# Minibinder variants against succinyl-CoA:3-ketoacid-coenzyme A transferase

Target sequence: MIRGSHMDITVLGALQCSQFGDLANWMIPGKLVKGMGGAMDLVSAPGARVIVVMEHVSKGGEPKILSSCDLPLTGKGVISRIITDMAVFDVNTQQGLTLIEVRSDLSVDDIKKATAAPFRVSEHLKPMGQAPLNQ

Starting binder sequence: QNLTNFQVLIRGVKLVQYIEFYGAPYDRRVVNRYIRRLRRIIRYARSEGYKEVARFLKSQLEAILAQ

Backbone model:
């Protein structure tokens, strides 16, 4: 596979994400994802997109999308999009988060309550692309 | 309690990330189990419209198979 000559997409899980695209991953402190585009390489790769897939809230009930991360960063300003079990955000490293999709059984207010960071709401807000989860 | 469909996707991403960081195990039975799980998760991601995620997972699967 020729990396860097085509659009590169990297999908990672995360412990925390900041409103400006900082990433704190669940790997052991001081360890980074290795591979065809590892998290460390993403900072310098033009055209690369980092998509985070994670639960919106931790098992302990704490928001994982924060104004700033309080865990060591895997990457600073690297995230393009955050996909959770509740919502999808686009990330702009200068202007912050934009909510672009919401799970069909949830409101924007539900997302605000579960998110510890400010965000704008897209003019084209739509339901997430999958069926709501059973609760 | 139902296992949520989104948690299936998260597990696939975590599995790929773990293998990328720590390497695939040398035991073929363990490797084959990982491949089967990953193929199922890719199918799920496609069926739910997570095209970019599915594409990423497939490229990582191909890298594992090449090792």
């Amino acid at each position: 596979m020729i990396r860097g000559s085509h659009m590169d997409i990297t999908v990672l899980g995360a412990l925390q994400c900041s409103q400006f695209g900082d990433l704190a991953n669940w790997m052991i402190p001081g360890k980074l994802v290795k591979g065809m585009g590892g998290a460390m390489d993403l900072v310098s790769a033009p055209g690369a997109r980092v998509i985070v897939v994670m639960e919106h809230v931790s098992k302990g009930g704490e928001p994982k999308i924060l104004s700033s991360c309080d865990l060591p960063l895997t990457g600073k300003g690297v995230i393009s999009r955050i996909i959770t079990d509740m919502a999808v955000f686009d990330v702009n490293t200068q202007q912050g988060l934009t909510l672009i999709e919401v799970r069909s059984d949830l409101s924007v207010d539900d997302i605000k309550k579960a998110t510890a960071a400010p965000f704008r709401v897209s003019e084209h807000l739509k339901p997430m692309g999958q069926a709501p989860l059973n609760q | 309690q139902n296992l949520t469909n989104f948690q299936v996707l998260i597990r696939g991403v975590k599995l790929v990330q773990y293998i990328e960081f720590y390497g695939a195990p040398y035991d073929r039975r363990v490797v084959n189990r990982y491949i089967r799980r990953l193929r199922r998760i890719i199918r799920y991601a496609r069926s739910e419209g997570y095209k970019e995620v599915a594409r990423f997972l497939k490229s990582q699967l191909e890298a594992i198979l090449a090792q």

All structures and effects described here come from comparing computed interfaces, and none is measured.

## Helix 1 and its surroundings

The first variant changes binder asparagine 5 to aspartate and phenylalanine 21 to proline, both in helix 1. Asn5 has no stable target contact, while Phe21 rests against target Lys31. Owing to these mutations, the complex is predicted to weaken. No reliable binding pose emerges. Proline lacks the amide hydrogen needed for helical hydrogen bonding and may distort helix 1.

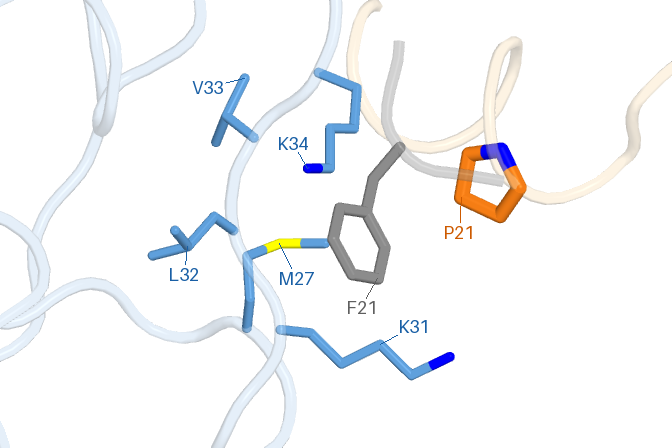
Phenylalanine 21 to proline, overlaid on the earlier pose near target Lys31 and Leu32, with the old side chain gray, the new one orange and target residues blue. Dashes in these pictures mark polar contacts in a single prediction; the text counts only contacts that most of the models share.

Binder glutamate 20 to isoleucine is paired with valine 53 to methionine. Glu20, in helix 1, makes no lasting contact, and Val53, in helix 3, lies against target Val11. This variant is thought to leave the binder less able to bind the target. Its placement is uncertain, but the longer methionine may fit poorly against the target's strands.

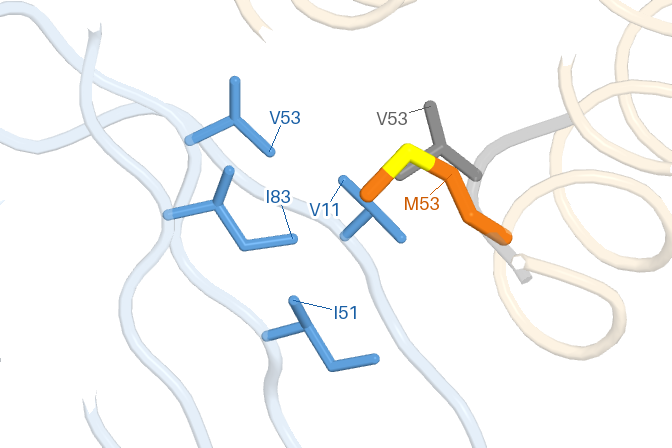
Valine 53 to methionine, with target Val11, Ile51, Val53 and Ile83.

Lysine 14 to glutamate and glutamate 20 to proline alter two helix 1 residues that have no regular partner on the target. The mutations are predicted to make the binder bind worse, and no dependable pose is found. Backbone disruption by proline is plausible, although the charge reversal at position 14 could also contribute.

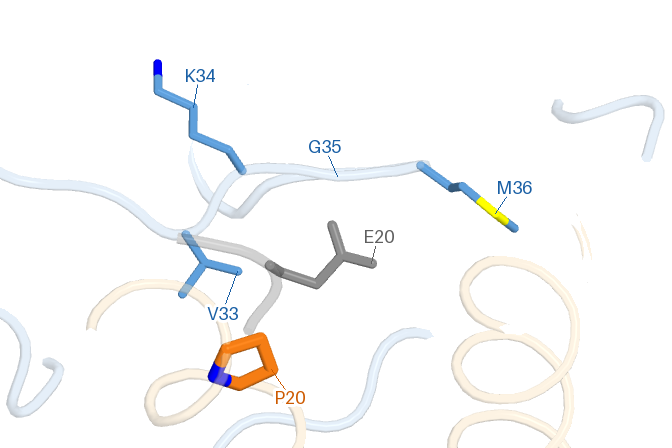
Glutamate 20 to proline, overlaid on the earlier pose near target Val33, Lys34 and Met36.

Asparagine 5 to aspartate returns, now with glutamine 17 to glutamate. Binder Gln17, in helix 1, touches target Leu12 and hydrogen-bonds to target Asn25 and the Gly13 backbone. The variant is predicted to outperform the parent sequence, and both mutations are carried forward. The pose shifts, and Glu17 keeps these contacts while adding a hydrogen bond to target Trp26. A carboxylate is a strong acceptor, which may suit these donors. Asp5 makes no stable contact, and its share of the gain is unknown.

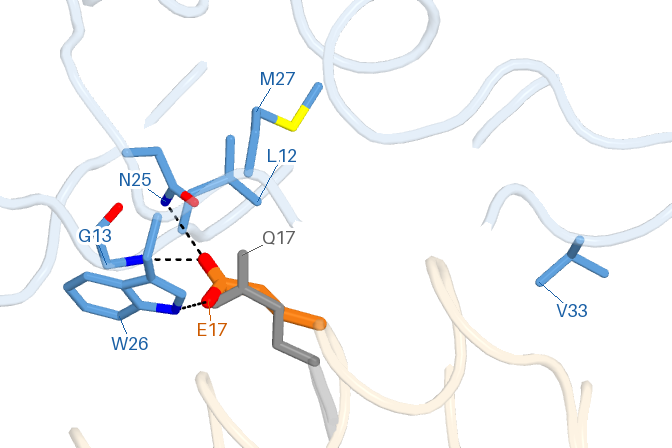
Glutamine 17 to glutamate, with target Leu12, Gly13, Asn25 and Trp26.

Threonine 4 to serine, in the binder's N-terminal loop, accompanies leucine 38 to alanine in helix 2. Neither original residue consistently touches the target. The predicted outcome relative to the parent sequence is a gain, and both mutations are retained. The contacts do not explain it: neither new residue engages the target, binder Lys14 leaves target Trp26, and binder Glu52 loses a salt bridge to target Arg81.

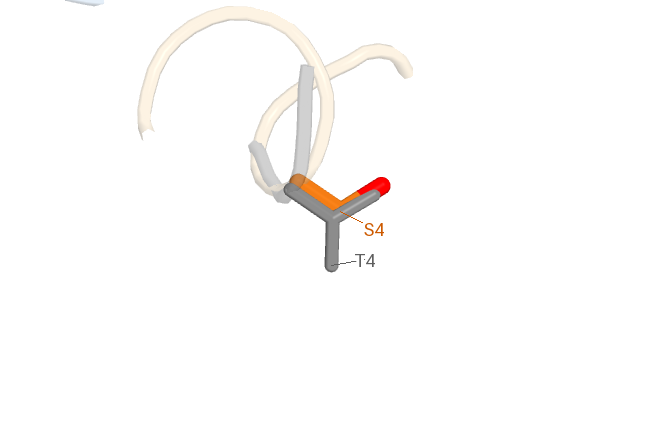
Threonine 4 to serine, with no target residue close enough to be drawn.

## Helix 3 and the target's strands

Isoleucine 10 to lysine is combined with phenylalanine 56 to tyrosine. Ile10, in helix 1, contacts target Met54 and Glu55, while Phe56, in helix 3, covers target Thr10 and Val11. With these mutations, the modelled complex weakens greatly and has no well-defined pose. Both put polar groups on hydrophobic contact residues, so either could carry a cost for shedding water on binding.

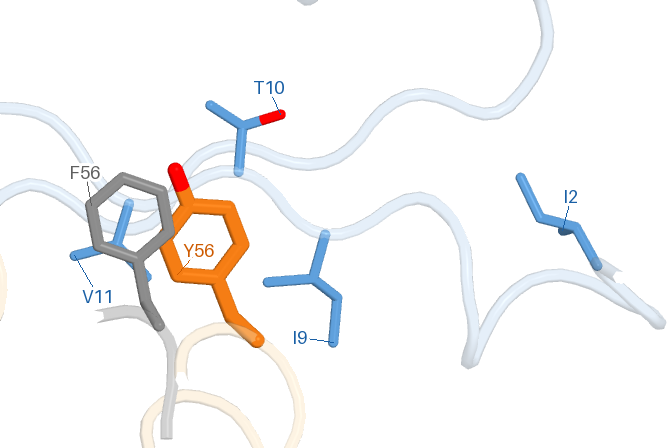
Phenylalanine 56 to tyrosine, with target Ile2, Ile9, Thr10 and Val11.

Lysine 14 to proline and tyrosine 50 to proline affect helices 1 and 3, respectively. Lys14 has no persistent contact, whereas Tyr50 leans on target Ile83. The variant is expected to be far less able to bind the target. No trustworthy pose results, probably because proline disturbs one or both helices while an aromatic contact is also removed.

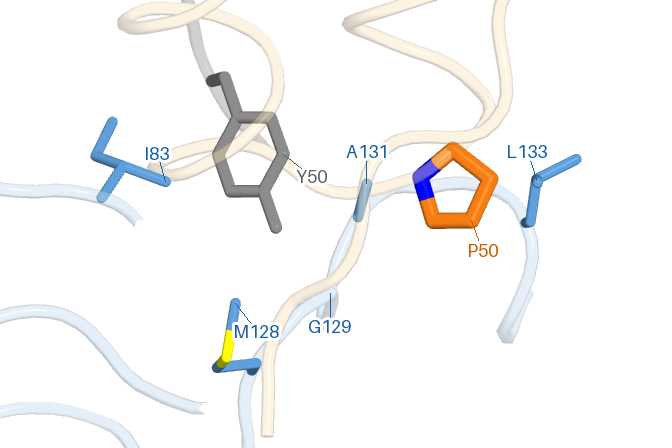
Tyrosine 50 to proline, overlaid on the earlier pose near target Ile83 and Met128.

Tyrosine 22 to leucine, in helix 1, comes with glutamate 48 to aspartate, at the start of helix 3. Tyr22 makes no stable contact, and Glu48 sits against target Gly129. These mutations are predicted to make the binder bind far better, and both enter the parent sequence. In a shifted pose, Asp48 forms a salt bridge with target Lys126 and hydrogen-bonds through its backbone to target Glu101, despite the nearby like charge. Binder Arg46 gains a backbone-to-backbone hydrogen bond with target Gly129, and binder Phe6 trades target Ile83 for Met54 and Glu55. Binder Leu9 and Glu17 lose their packing on target Val53 and Leu12, respectively. The shorter acid may let this end of helix 3 settle closer, though Leu22 could help indirectly without touching the target.

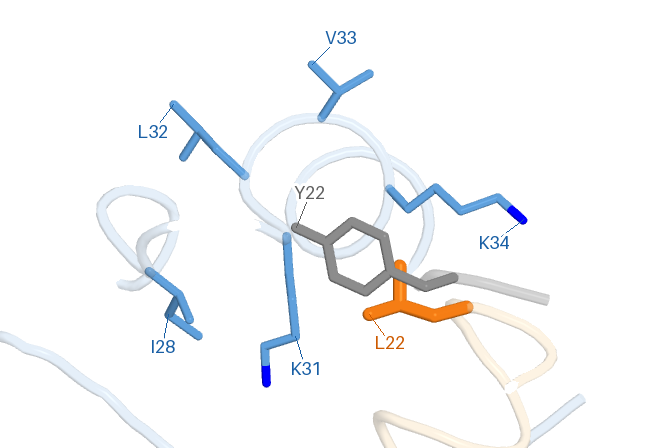
Tyrosine 22 to leucine, with target Ile28, Lys31, Leu32 and Val33.

Valine 13 to threonine is tested alongside phenylalanine 56 to tyrosine. Val13, in helix 1, meets target Val11 and Leu12, and Phe56 now spans target Ile9, Thr10 and Val11. The variant is predicted to fall far short of the parent sequence, and its pose is unresolved. Each mutation brings a hydroxyl to a largely nonpolar patch, where it may lack a partner. Both Tyr56 variants fare badly, but neither isolates that mutation.

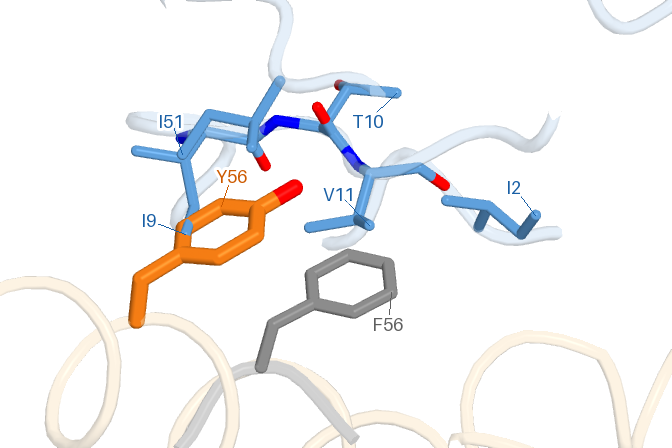
Phenylalanine 56 to tyrosine, overlaid on the earlier pose near target Ile9, Thr10 and Val11.

## The hydrophobic center and its rim

Asparagine 2 to leucine, in the N-terminal loop, is joined by phenylalanine 6 to tryptophan, in helix 1. Asn2 touches target Gln135, while Phe6 nestles among target Val53, Met54, Glu55, Thr84 and Asp85. The computed outcome is a large loss. Leu2 only grazes target Leu133. Trp6 keeps target Asp85 but otherwise lies against Arg103 and Met128, suggesting that the larger ring does not fit the original site. New contacts from binder Arg40 and Tyr44 to target Pro132 and Ala131 do not compensate.

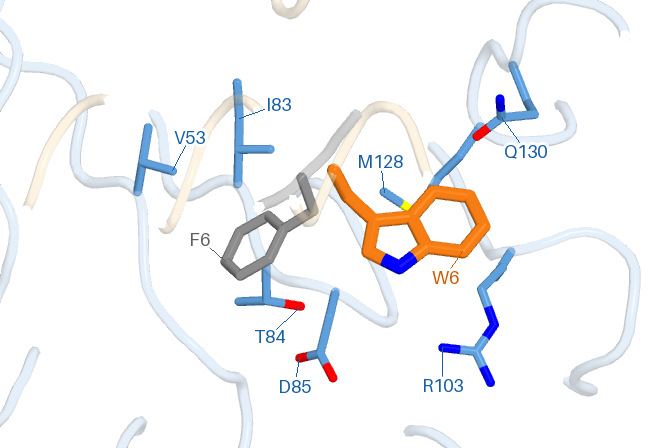
Phenylalanine 6 to tryptophan, with target Val53, Asp85, Arg103 and Met128.

Glutamate 20 to serine is paired with valine 53 to methionine. Glu20 still has no stable partner, and binder Val53 contacts target Val11 and Val53. Owing to this pair, the predicted complex weakens sharply. Ser20 stays unengaged, while Met53 additionally reaches target Ile51 and Ile83. However, binder Val13, Glu17 and Phe56 lose their contacts with target Leu12, Gly13 and Thr10, respectively. Methionine may wedge the surfaces apart, consistent with its earlier result, although both variants also remove Glu20.

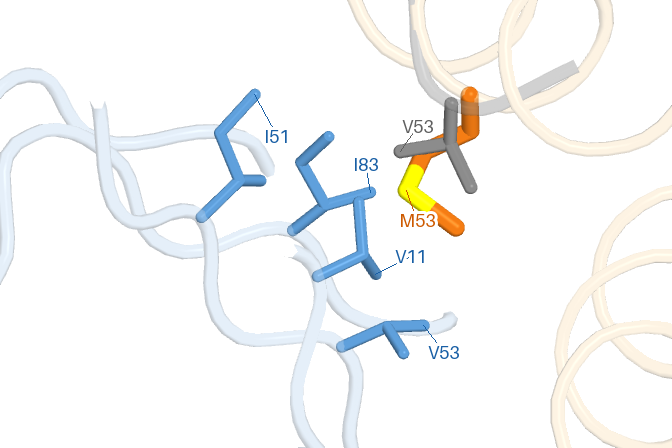
Valine 53 to methionine, with target Val11, Ile51, Val53 and Ile83.

Valine 13 to leucine and tyrosine 18 to glutamate both lie in helix 1, where Val13 touches target Val11 and Leu12 and Tyr18 has no lasting contact. The variant is thought to be about as able to bind as the parent sequence, which stays in place. The pose shifts, with Leu13 contacting target Val11 and Val53 and Glu18 remaining free. Binder Arg40 and Tyr44 pick up target Gln135 and Ala131, while binder Ile10, Glu17 and Val53 each lose a contact. These changes may roughly cancel.

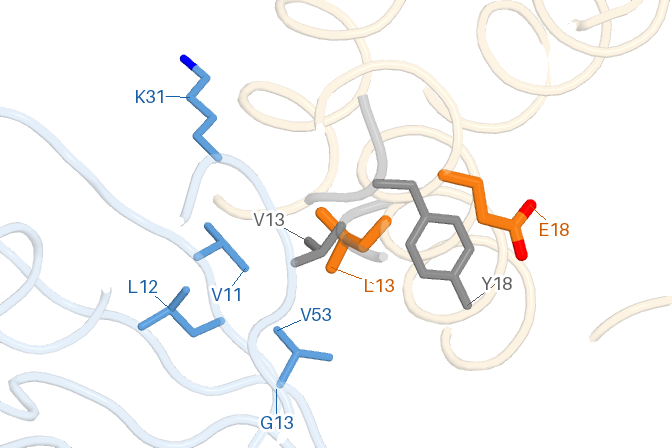
Valine 13 to leucine and tyrosine 18 to glutamate, with target Val11, Leu12, Lys31 and Val53.

Serine 4 to tyrosine and glutamate 20 to tryptophan introduce two large rings. Binder Ser4 now rests on target Leu133, while Glu20 makes no stable contact. The mutations are predicted to make binding far worse. Neither ring finds a consistent partner, and although binder Asn2 reaches target Gly129, binder Arg46 loses its backbone hydrogen bond to that residue. Bulk at position 4 may unsettle the target's C-terminal loop, but Trp20 cannot be ruled out.

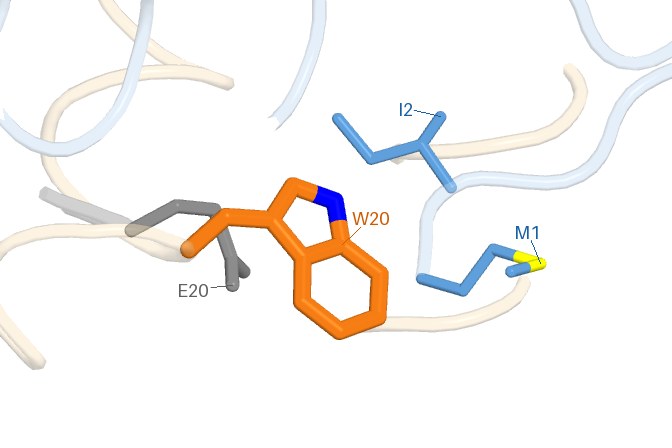
Glutamate 20 to tryptophan, with target Met1 and Ile2.

## The connecting loop and the ends of helix 1

Phenylalanine 21 to tyrosine accompanies arginine 46 to glutamine, in the loop before helix 3. Phe21 now contacts target Leu42, and Arg46 lies against target Gly129 and hydrogen-bonds to its backbone. The variant is predicted to perform like the parent sequence and is not adopted. Tyr21 and Gln46 keep the same packing partners, which may explain the tolerance, although the hydrogen bond is no longer seen.

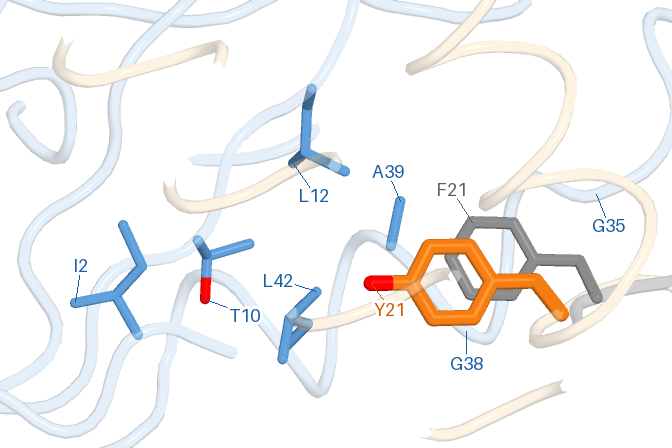
Phenylalanine 21 to tyrosine, with target Leu12, Ala39 and Leu42.

Leucine 3 to arginine is combined with phenylalanine 6 to valine. Leu3, in the N-terminal loop, has no regular contact, while Phe6 occupies its site between target Val53 and Asp85. The predicted outcome against the parent sequence is a loss. Arg3 stays free and Val6 retains only target Asp85, though binder Ile10 gains target Glu55. Valine is probably too short to fill the space left by the ring.

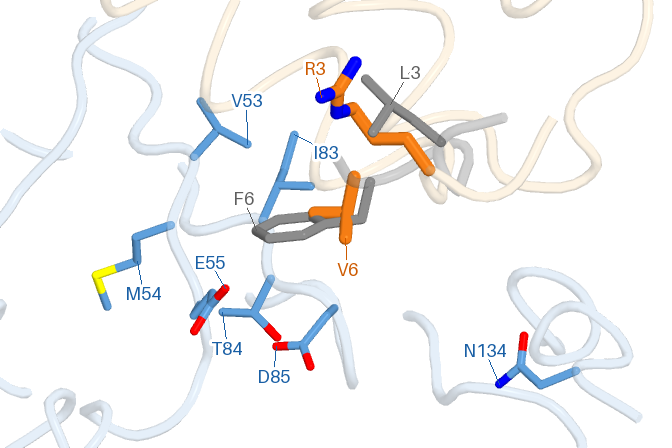
Phenylalanine 6 to valine and leucine 3 to arginine, with target Val53, Met54, Asp85 and Asn134.

Serine 4 to threonine is paired with glutamine 60 to arginine, in helix 3. Ser4 touches target Leu133, and Gln60 only brushes target Ile2. With these mutations, the modelled complex holds about as before, and the parent sequence is kept. Thr4 contacts target Gln130, Arg60 skims target Ile9, and binder Asp5 gains target Ala131. Such peripheral exchanges appear to matter little.

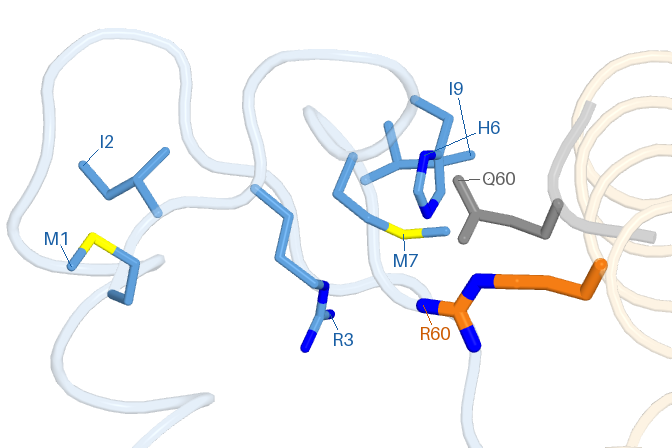
Glutamine 60 to arginine, with target Ile2, Arg3 and Ile9.

Phenylalanine 6 to tyrosine is tested with glycine 49 to asparagine, early in helix 3. Phe6 sits against target Val53 to Glu55, Thr84 and Asp85, and the Gly49 backbone hydrogen-bonds to target Glu101. The variant is expected to be much less able to bind the target. The pose shifts, Tyr6 keeps only target Asp85, and Asn49 hydrogen-bonds to target Arg81 and Glu101. Binder Glu17 regains target Leu12, but binder Arg46 and Ser47 lose their hold on target Gly129 and Met128. The hydroxyl may displace the ring, or the new side chain at position 49 may lever the loop away.

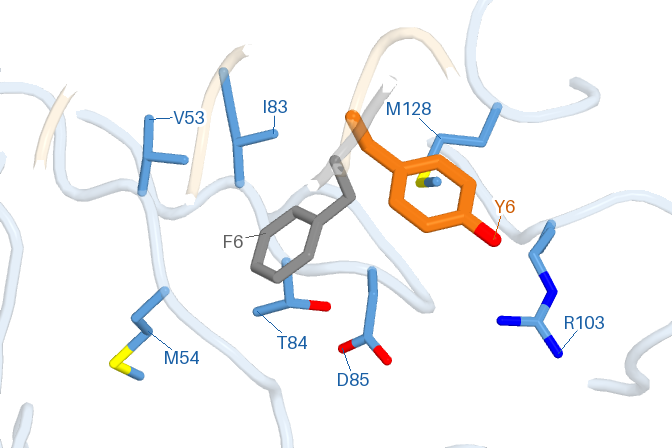
Phenylalanine 6 to tyrosine, with target Val53, Met54, Thr84 and Asp85.

## What the target wants from a binder

The best design carries threonine 4 to serine, asparagine 5 to aspartate, glutamine 17 to glutamate, tyrosine 22 to leucine, leucine 38 to alanine and glutamate 48 to aspartate. It is predicted to bind far better than the starting binder, with a confidently modelled interface.

Best sequence: QNLSDFQVLIRGVKLVEYIEFLGAPYDRRVVNRYIRRARRIIRYARSDGYKEVARFLKSQLEAILAQ

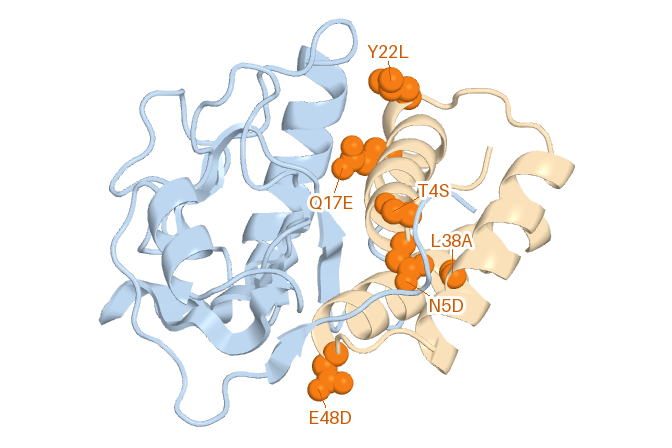
The whole final complex, with the target pale blue, the binder pale orange and side chains that differ from the start as orange spheres.

The predictions favor closely fitting hydrophobic side chains against the target's strands. Binder Phe6 and Ile10 cover target Val53 and Met54, binder Val13, Val53 and Phe56 surround target Val11, and binder Tyr50 meets target Ile83 and Met128. Phenylalanine appears best at position 6, where all three replacements lose most of its contacts. Leucine at 13 and tyrosine at 21 seem tolerated.

Around this center, the models favor binder Glu17 accepting a hydrogen bond from target Gly13, Asp48 pairing with target Lys126, and Glu52 pairing with target Arg49 and Arg81. Small residues at binder positions 47 to 49 hydrogen-bond to target Glu101.

Because every mutation is tested in a pair, individual effects remain inferences. The predictions nevertheless argue against proline in the binder's contacting helices, polar groups at positions 10, 13 and 56, and added bulk at positions 49 and 53 or large rings at positions 4 and 20.